Fitting a nanobody to an archaeal Sm-like protein

A phenylalanine on a beta strand is the landmark of this site on a putative snRNP Sm-like protein from Archaea. Around it lie further strand residues, a loop leucine and part of a helix. Nothing here was assayed: all structures and effects on binding are computed predictions.

Target sequence: MTRPFDELTKVLGQQVLVRLKGDRIVRGTLASFDVHLNIILENAEELANNEEQSVKEKYPKIMVRGDNIIFIAL

Starting nanobody: QVQLQESGGGLVQAGGSLRLSCAASGRTDDIIAMGWFRQAPGKEREFVAAIYWKSGGAKYVDSVKGRFTISRDNSKNTVYLEMNSLKPEDTAVYYCGARTDASALISEPERYDYWGQGTQVTVSS

Co-folded model of the target and the binder:
């Protein structure tokens, strides 16, 4: 049986895309997560919410609070 | 519980190579990541390299990038550290660690649940 956090475990160390509240998009290497779905992304990039998804901003490391996450594309 | 057994350490001249191995046994199903840390006399244990068990994603400390390669063999529950272009500064006891917790970064030694006994690497000039 596969639980949602088991799927996140499989992508630790890989790049993920995260949709946040306020129609914001970030991608980065999933470095950690906790039971509240607070996540650490390394080498993170905030993307423009358009078809080109150009990089708006870069961050070496960010923590994203779980309550701001709409979904994580695996 | 998990037991870790390191091997492969030794004495080597600068510029030489060594390959470290760490075999995990026991209840290994919950391992999230395995890594290598090192401790020189009078210094804190420092992160060297770690690998996420499921994805194979790896992280290295900057001072070893391009010289060291971490890899894993899931069928043997073993992680390897291939060390090339060794420098006297690499002299230390190398420890293998394993962690079962996803909530911390793989470079944080205090969040590793299991440790091997260490293997000495000595690089002569």
């Amino acid at each position: 049986m596969t639980r949602p956090f088991d799927e996140l475990t499989k992508v630790l160390g890989q790049q993920v895309l995260v949709r946040l509240k306020g129609d914001r998009i970030v991608r980065g290497t999933l470095a950690s997560f906790d039971v509240h779905l607070n996540i650490i992304l390394e080498n993170a990039e905030e993307l423009a919410n358009n078809e080109e998804q150009s990089v708006k901003e870069k961050y070496p490391k960010i923590m994203v609070r779980g309550d701001n996450i709409i979904f994580i594309a695996l | 519980q998990v037991q870790l057994q390191e091997s492969g350490g030794g004495l080597v001249q600068a510029g030489g190579s060594l390959r470290l191995s760490c075999a995990a046994s026991g209840r290994t199903d919950d391992i999230i990541a395995m890594g290598w840390f090192r401790q020189a006399p009078g210094k804190e244990r420092e992160f060297v390299a770690a690998i996420y068990w499921k994805s194979g994603g790896a992280k290295y400390v900057d001072s070893v990038k391009g010289r060291f390669t971490i890899s894993r063999d899931n069928s043997k529950n073993t992680v390897y550290l291939e060390m090339n272009s060794l420098k006297p500064e690499d002299t230390a006891v190398y420890y293998c660690g394993a962690r079962t917790d996803a909530s911390a970064l793989i470079s944080e030694p205090e969040r590793y649940d299991y440790w091997g006994q260490g293997t000495q690497v000595t690089v002569s000039s």

Numbering is sequential along each chain, with no antibody scheme. Every swap is in the nanobody, which initially meets the target through its CDR2 and CDR3 loops.

The first candidate, Tyr52Trp/Lys54Ile/Gly57Ser, is predicted to be strongly detrimental. In CDR2, Tyr52 rests on target Leu12 and Gly13 and hydrogen-bonds to the backbone of target Ala31, while Lys54 lies against target Lys10 and Gly57 grazes target Gly13. The variant has no reliable placement, so its contacts cannot be read. A bulky indole or branched isoleucine may fit poorly.

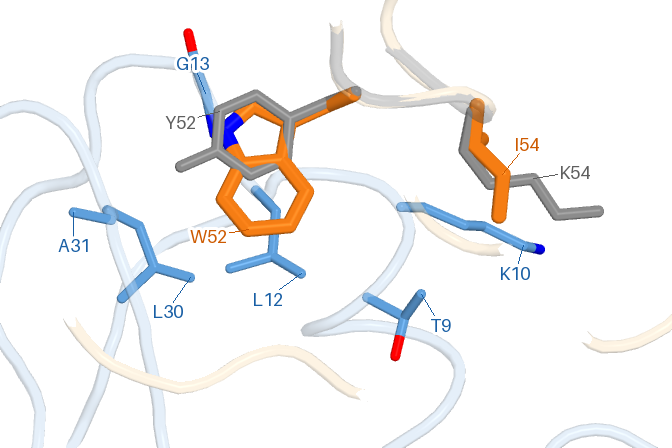
Tyr52Trp and Lys54Ile overlaid on the earlier pose near target Lys10, Leu12, Gly13 and Ala31, with old side chains gray, new ones orange and target residues blue. Each close-up shows one of several predicted models, with close polar atoms joined by dashes; the discussion ignores those that don't recur across predictions.

Predicted binding under Lys59His/Ser103His/Leu105Phe is severely impaired. Lys59 of CDR2 forms a salt bridge with target Glu42, which a shorter, mostly neutral histidine would struggle to keep. In CDR3, Ser103 pairs its backbone with target Phe33 and touches target Asp34, and Leu105 sits on target Ala31 and Ile40. Rings could crowd both positions, but no dependable complex emerges to show it.

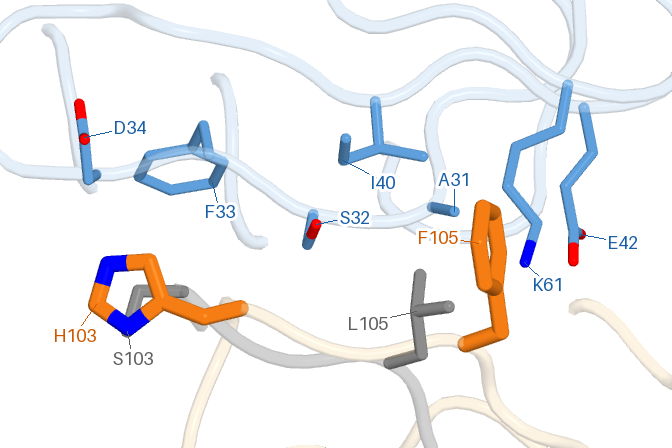
Leu105Phe and Ser103His near target Ala31, Phe33, Asp34 and Ile40.

Relative to the best design so far, Gly57Ser/Pro109Val is predicted to favor complex formation. Where glycine only brushed target Gly13, Ser57 now nestles against it and hydrogen-bonds to its backbone. A small polar side chain suits the exposed main chain of a glycine. Position 109 in CDR3 makes no lasting contact before or after, though it could influence loop shape, so neither swap earns sole credit. Both are carried forward.

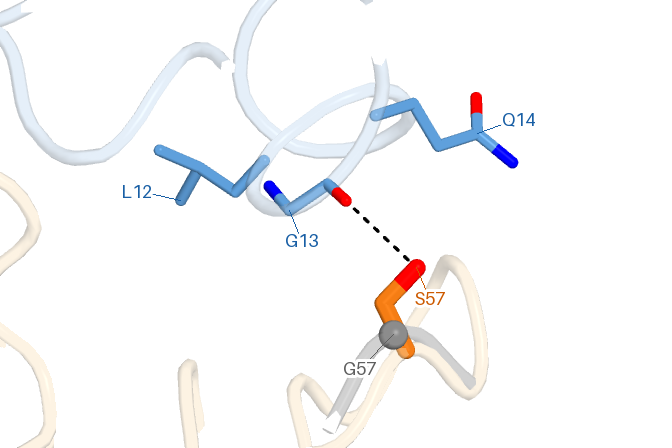
Gly57Ser beside target Leu12, Gly13 and Gln14.

With Ala102Asp/Leu105Ile, modelled binding goes down sharply, and no credible pose remains. Ala102 in CDR3 both touches target Phe33 and shares a backbone hydrogen bond with it, so aspartate would bring charge against an aromatic ring. Isoleucine keeps position 105 hydrophobic but branches closer to the backbone, possibly spoiling the fit on target Ala31 and Ile40.

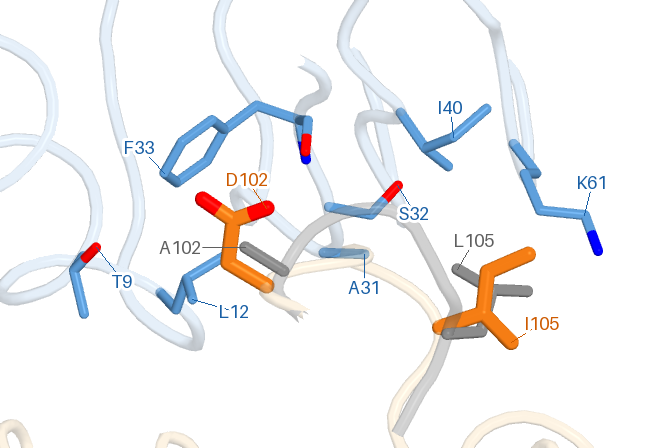
Leu105Ile and Ala102Asp superimposed on the earlier pose near target Ala31, Phe33 and Ile40.

Versus the best design so far, Ile32Trp/Lys54Ser is expected to bind much worse. The nanobody's Ile32, in CDR1, leans on target Thr9, and Lys54 now spans the helix residues Thr9 and Lys10 of the target. The variant's position is uncertain. Tryptophan may be too large here, while serine lacks the long carbon chain with which lysine covers the helix.

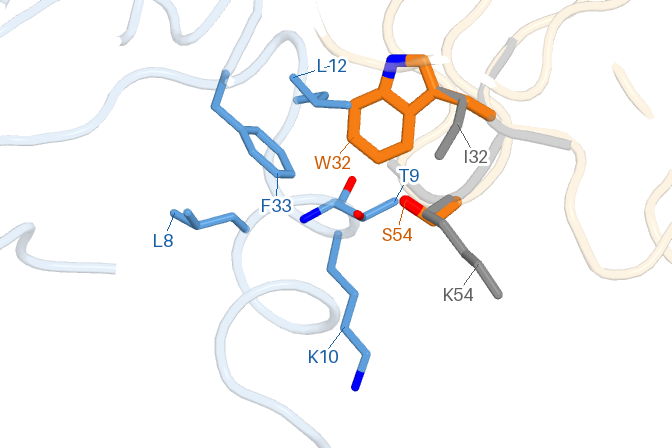
Ile32Trp and Lys54Ser laid over the earlier pose near target Thr9 and Lys10.

For Ser55Arg/Ala102Lys/Leu105Arg, the computed verdict is heavily unfavorable, with no trustworthy complex. Ser55 in CDR2 hydrogen-bonds to the backbone of target Leu12 and touches target Gln14, a short-range role that arginine would fill awkwardly. The other swaps put long, charged chains where nonpolar ones met target Phe33, Ala31 and Ile40.

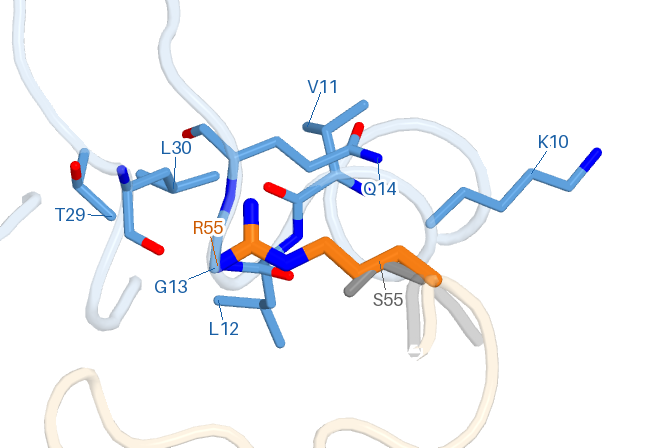
Ser55Arg placed on the earlier pose near target Leu12, Gly13 and Gln14.

Binding under Tyr52Gln/Lys54Ser/Ser103Gln is predicted to be greatly weakened. Glutamine removes the flat ring over target Leu12 and Gly13, serine shortens the reach toward the target helix, and position 103 grows beside target Asp34. The model cannot settle on a pose. Lys54Ser has now appeared in two such candidates, though never alone.

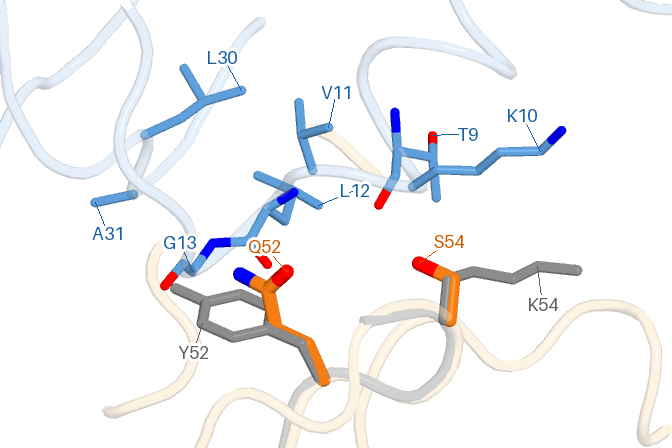
Tyr52Gln and Lys54Ser overlaid on the earlier pose near target Thr9, Lys10, Leu12 and Gly13.

Tyr52Phe/Lys54Gly/Leu105Tyr appears in the model to disfavor complex formation strongly, leaving no clear binding geometry. Phenylalanine retains the ring at 52 but lacks its hydroxyl. Glycine removes the side chain facing target Thr9 and Lys10, and tyrosine may overfill leucine's place on target Ala31 and Ile40.

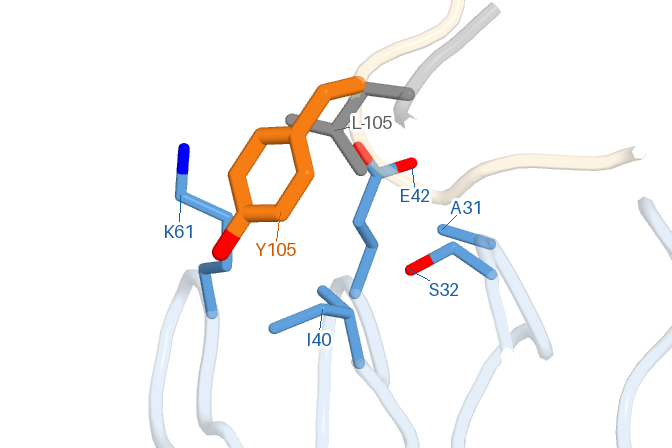
Leu105Tyr superimposed on the earlier pose near target Ala31, Ser32 and Ile40.

If the swaps are Tyr52Phe/Ser57Ala/Ser103Ala, predicted binding stays about the same. Phe52 still covers target Leu12 and Gly13, and Ala57 still touches target Gly13, but their hydrogen bonds to the target backbone are gone. Ala103 keeps the contact with target Asp34 and the bond to target Phe33, which needs only main-chain atoms. Shape therefore seems to matter more than these three hydroxyls, and the preceding loss probably involved Lys54Gly or Leu105Tyr. The best design so far is unchanged.

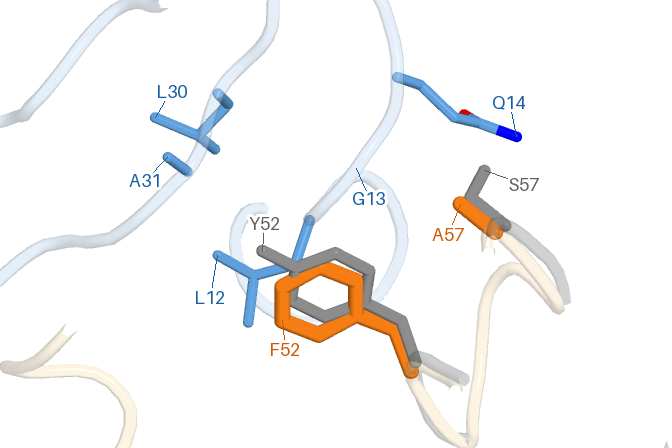
Tyr52Phe and Ser57Ala near target Leu12, Gly13 and Ala31.

Against the best design so far, Tyr52Ile/Ser55Thr is computed to bind far more weakly, without a convincing pose. Isoleucine is hydrophobic but offers no flat face to target Leu12 and Gly13. Threonine keeps a hydroxyl, yet its extra methyl could hinder the approach to the target Leu12 backbone.

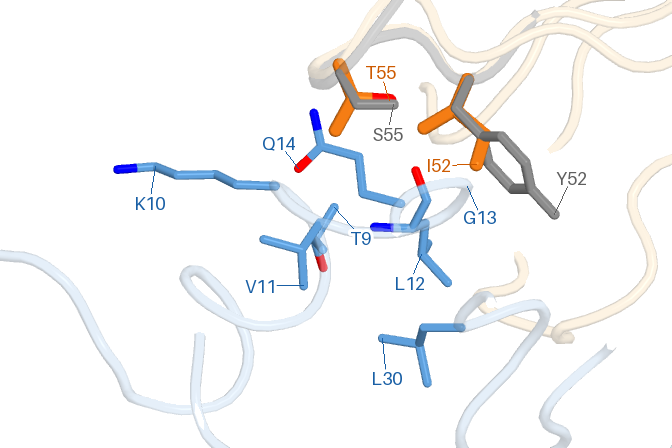
Tyr52Ile and Ser55Thr laid over the earlier pose near target Leu12, Gly13 and Gln14.

Ser55Asn/Ser57Arg/Ala104Val is predicted to be very damaging. Two serines that bond to the target backbone at Leu12 and Gly13 become larger, as does Ala104 of CDR3, which only skims target Ala31 and Ser32. Crowding is plausible, but the complex is too uncertain to locate a clash.

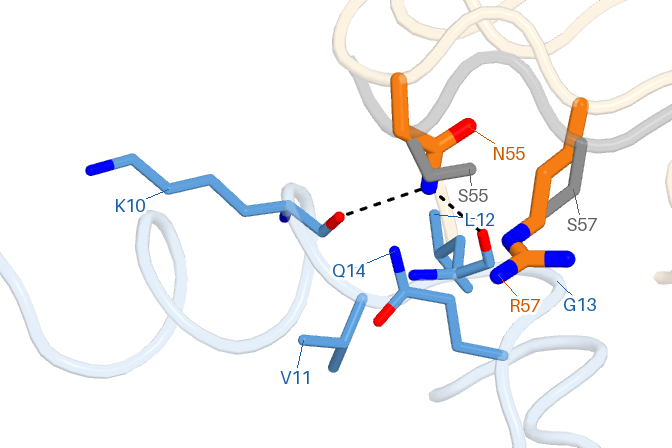
Ser55Asn and Ser57Arg near target Leu12, Gly13 and Gln14.

Modelled binding under Tyr52Ile/Ser55Gln/Ala102Leu is badly impaired, and the placement is unreliable. Position 52 again loses its ring, and glutamine may overshoot the target Leu12 backbone. Leucine would suit target Phe33 chemically, but its bulk could push the paired backbones apart.

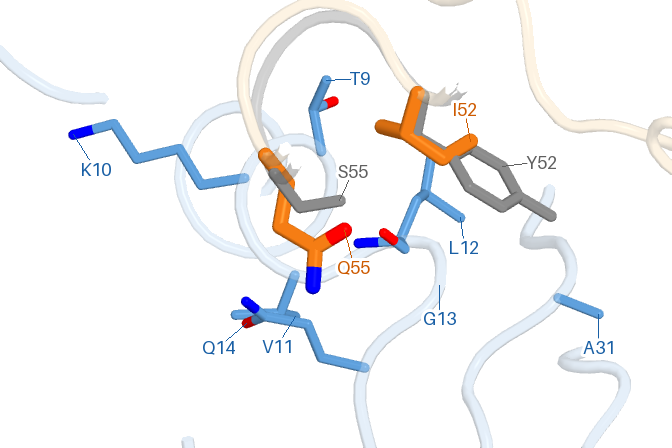
Ser55Gln and Tyr52Ile placed on the earlier pose near target Leu12, Gly13 and Gln14.

Relative to the best design so far, Ile32Pro/Ser55Asn/Leu105Arg is expected to hinder complex formation greatly. Proline may bend CDR1 where it meets target Thr9, asparagine enlarges the residue beside target Leu12, and arginine brings charge to target Ala31 and Ile40. With no well-defined pose, these effects cannot be separated.

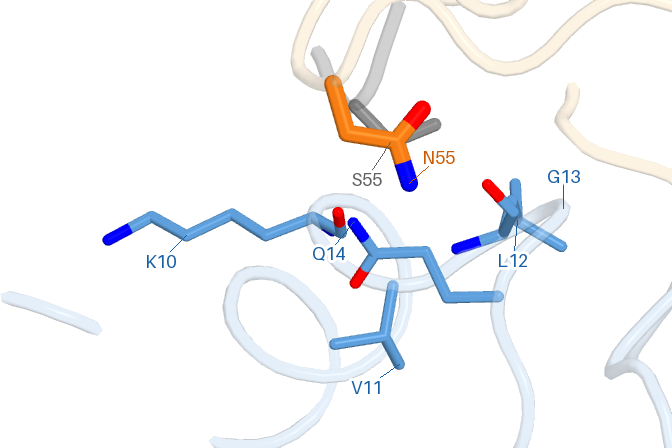
Ser55Asn overlaid on the earlier pose near target Leu12, Gly13 and Gln14.

With Ser55Leu/Ser103Leu, computed binding falls steeply, and no firm placement is found. Leu55 cannot offer a side-chain hydrogen bond to target Leu12, and Leu103 sets a large nonpolar group beside target Asp34. Since alanine was tolerated at 103, any trouble there more likely comes from size than from the missing hydroxyl.

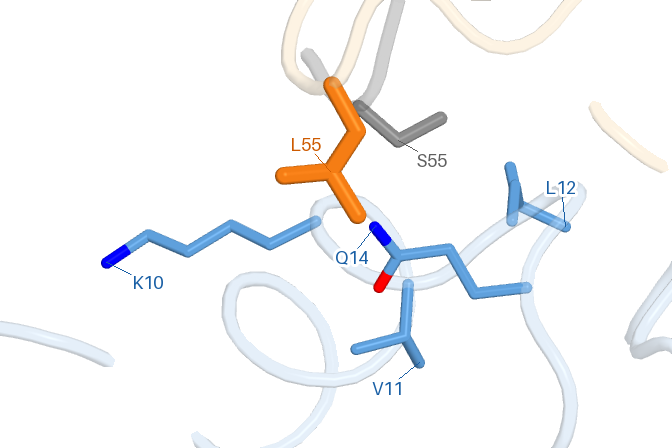
Ser55Leu superimposed on the earlier pose near target Leu12 and Gln14.

Versus the best design so far, Tyr52Phe/Arg99Leu/Thr100Leu is predicted to bind much better. Phe52 stays on target Leu12 and Gly13 while giving up the bond to target Ala31. Positions 99 and 100 in CDR3 have no persistent target contact before or after, so the contacts do not explain the gain. The leucines might steady the loop, but no variant tests them apart from Phe52. All three swaps are carried forward.

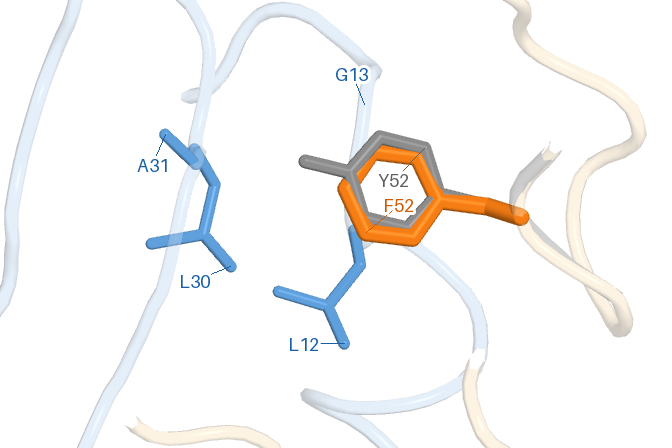
Tyr52Phe near target Leu12, Gly13 and Ala31.

For Ser55Tyr/Ser57Gly/Leu105Val, the predicted verdict is strongly detrimental, with no dependable pose. Tyrosine puts a large ring where serine bonded to target Leu12, and valine may fall short of target Ala31 and Ile40. Glycine surrenders the side-chain contact with target Gly13, but the starting design managed with Gly57, so the other swaps are likelier causes.

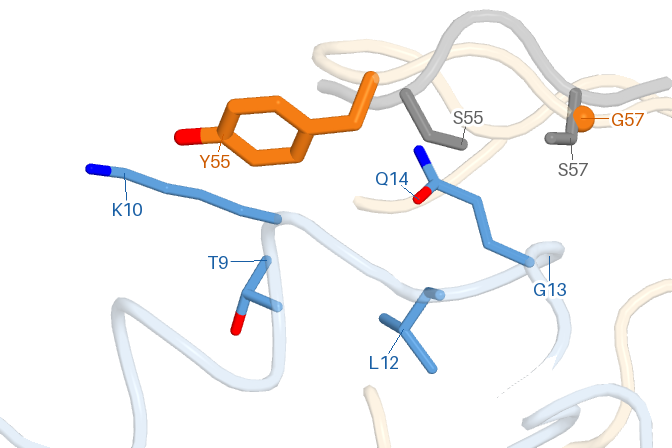
Ser55Tyr and Ser57Gly near target Leu12, Gly13 and Gln14.

The best design overall carries Tyr52Phe/Gly57Ser/Arg99Leu/Thr100Leu/Pro109Val. It has a confidently modelled interface and is predicted to bind far better than the starting nanobody.

Final nanobody: QVQLQESGGGLVQAGGSLRLSCAASGRTDDIIAMGWFRQAPGKEREFVAAIFWKSGSAKYVDSVKGRFTISRDNSKNTVYLEMNSLKPEDTAVYYCGALLDASALISEVERYDYWGQGTQVTVSS

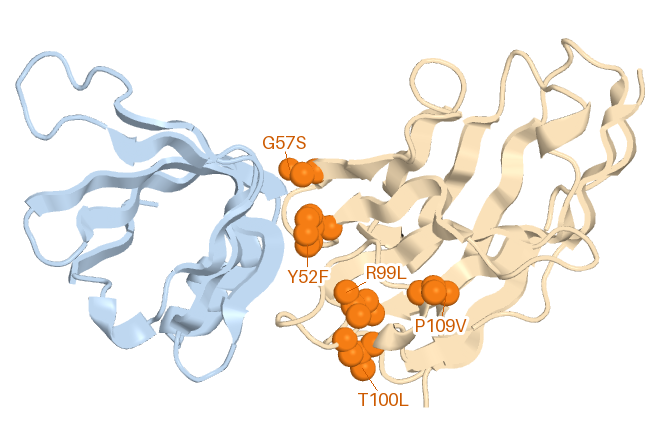
The whole final complex, with the target pale blue, the nanobody pale orange and the side chains that differ from the start as orange spheres.

The predictions favor a binder that fits closely against this target's backbone. In CDR2, they favor phenylalanine or tyrosine at 52 over target Leu12 and Gly13, serine at 55 for the target Leu12 backbone, and a small residue at 57, with serine or alanine touching target Gly13. Lys54 covers the target helix, and Lys59 pairs with target Glu42. In CDR3, they favor alanine at 102 and serine or alanine at 103, both backbone-bonded to target Phe33, with Leu105 on target Ala31 and Ile40. Leucines at 99 and 100 and valine at 109 accompany the predicted gains without steadily touching the target.

The swaps to avoid are those that enlarge 55, 102 or 103, remove the ring at 52, bring charge to the nonpolar contacts, or replace Lys54 or Leu105. Every candidate with such a change fares far worse in the model, although each carries several swaps, so these cautions rest on recurring patterns rather than isolated effects.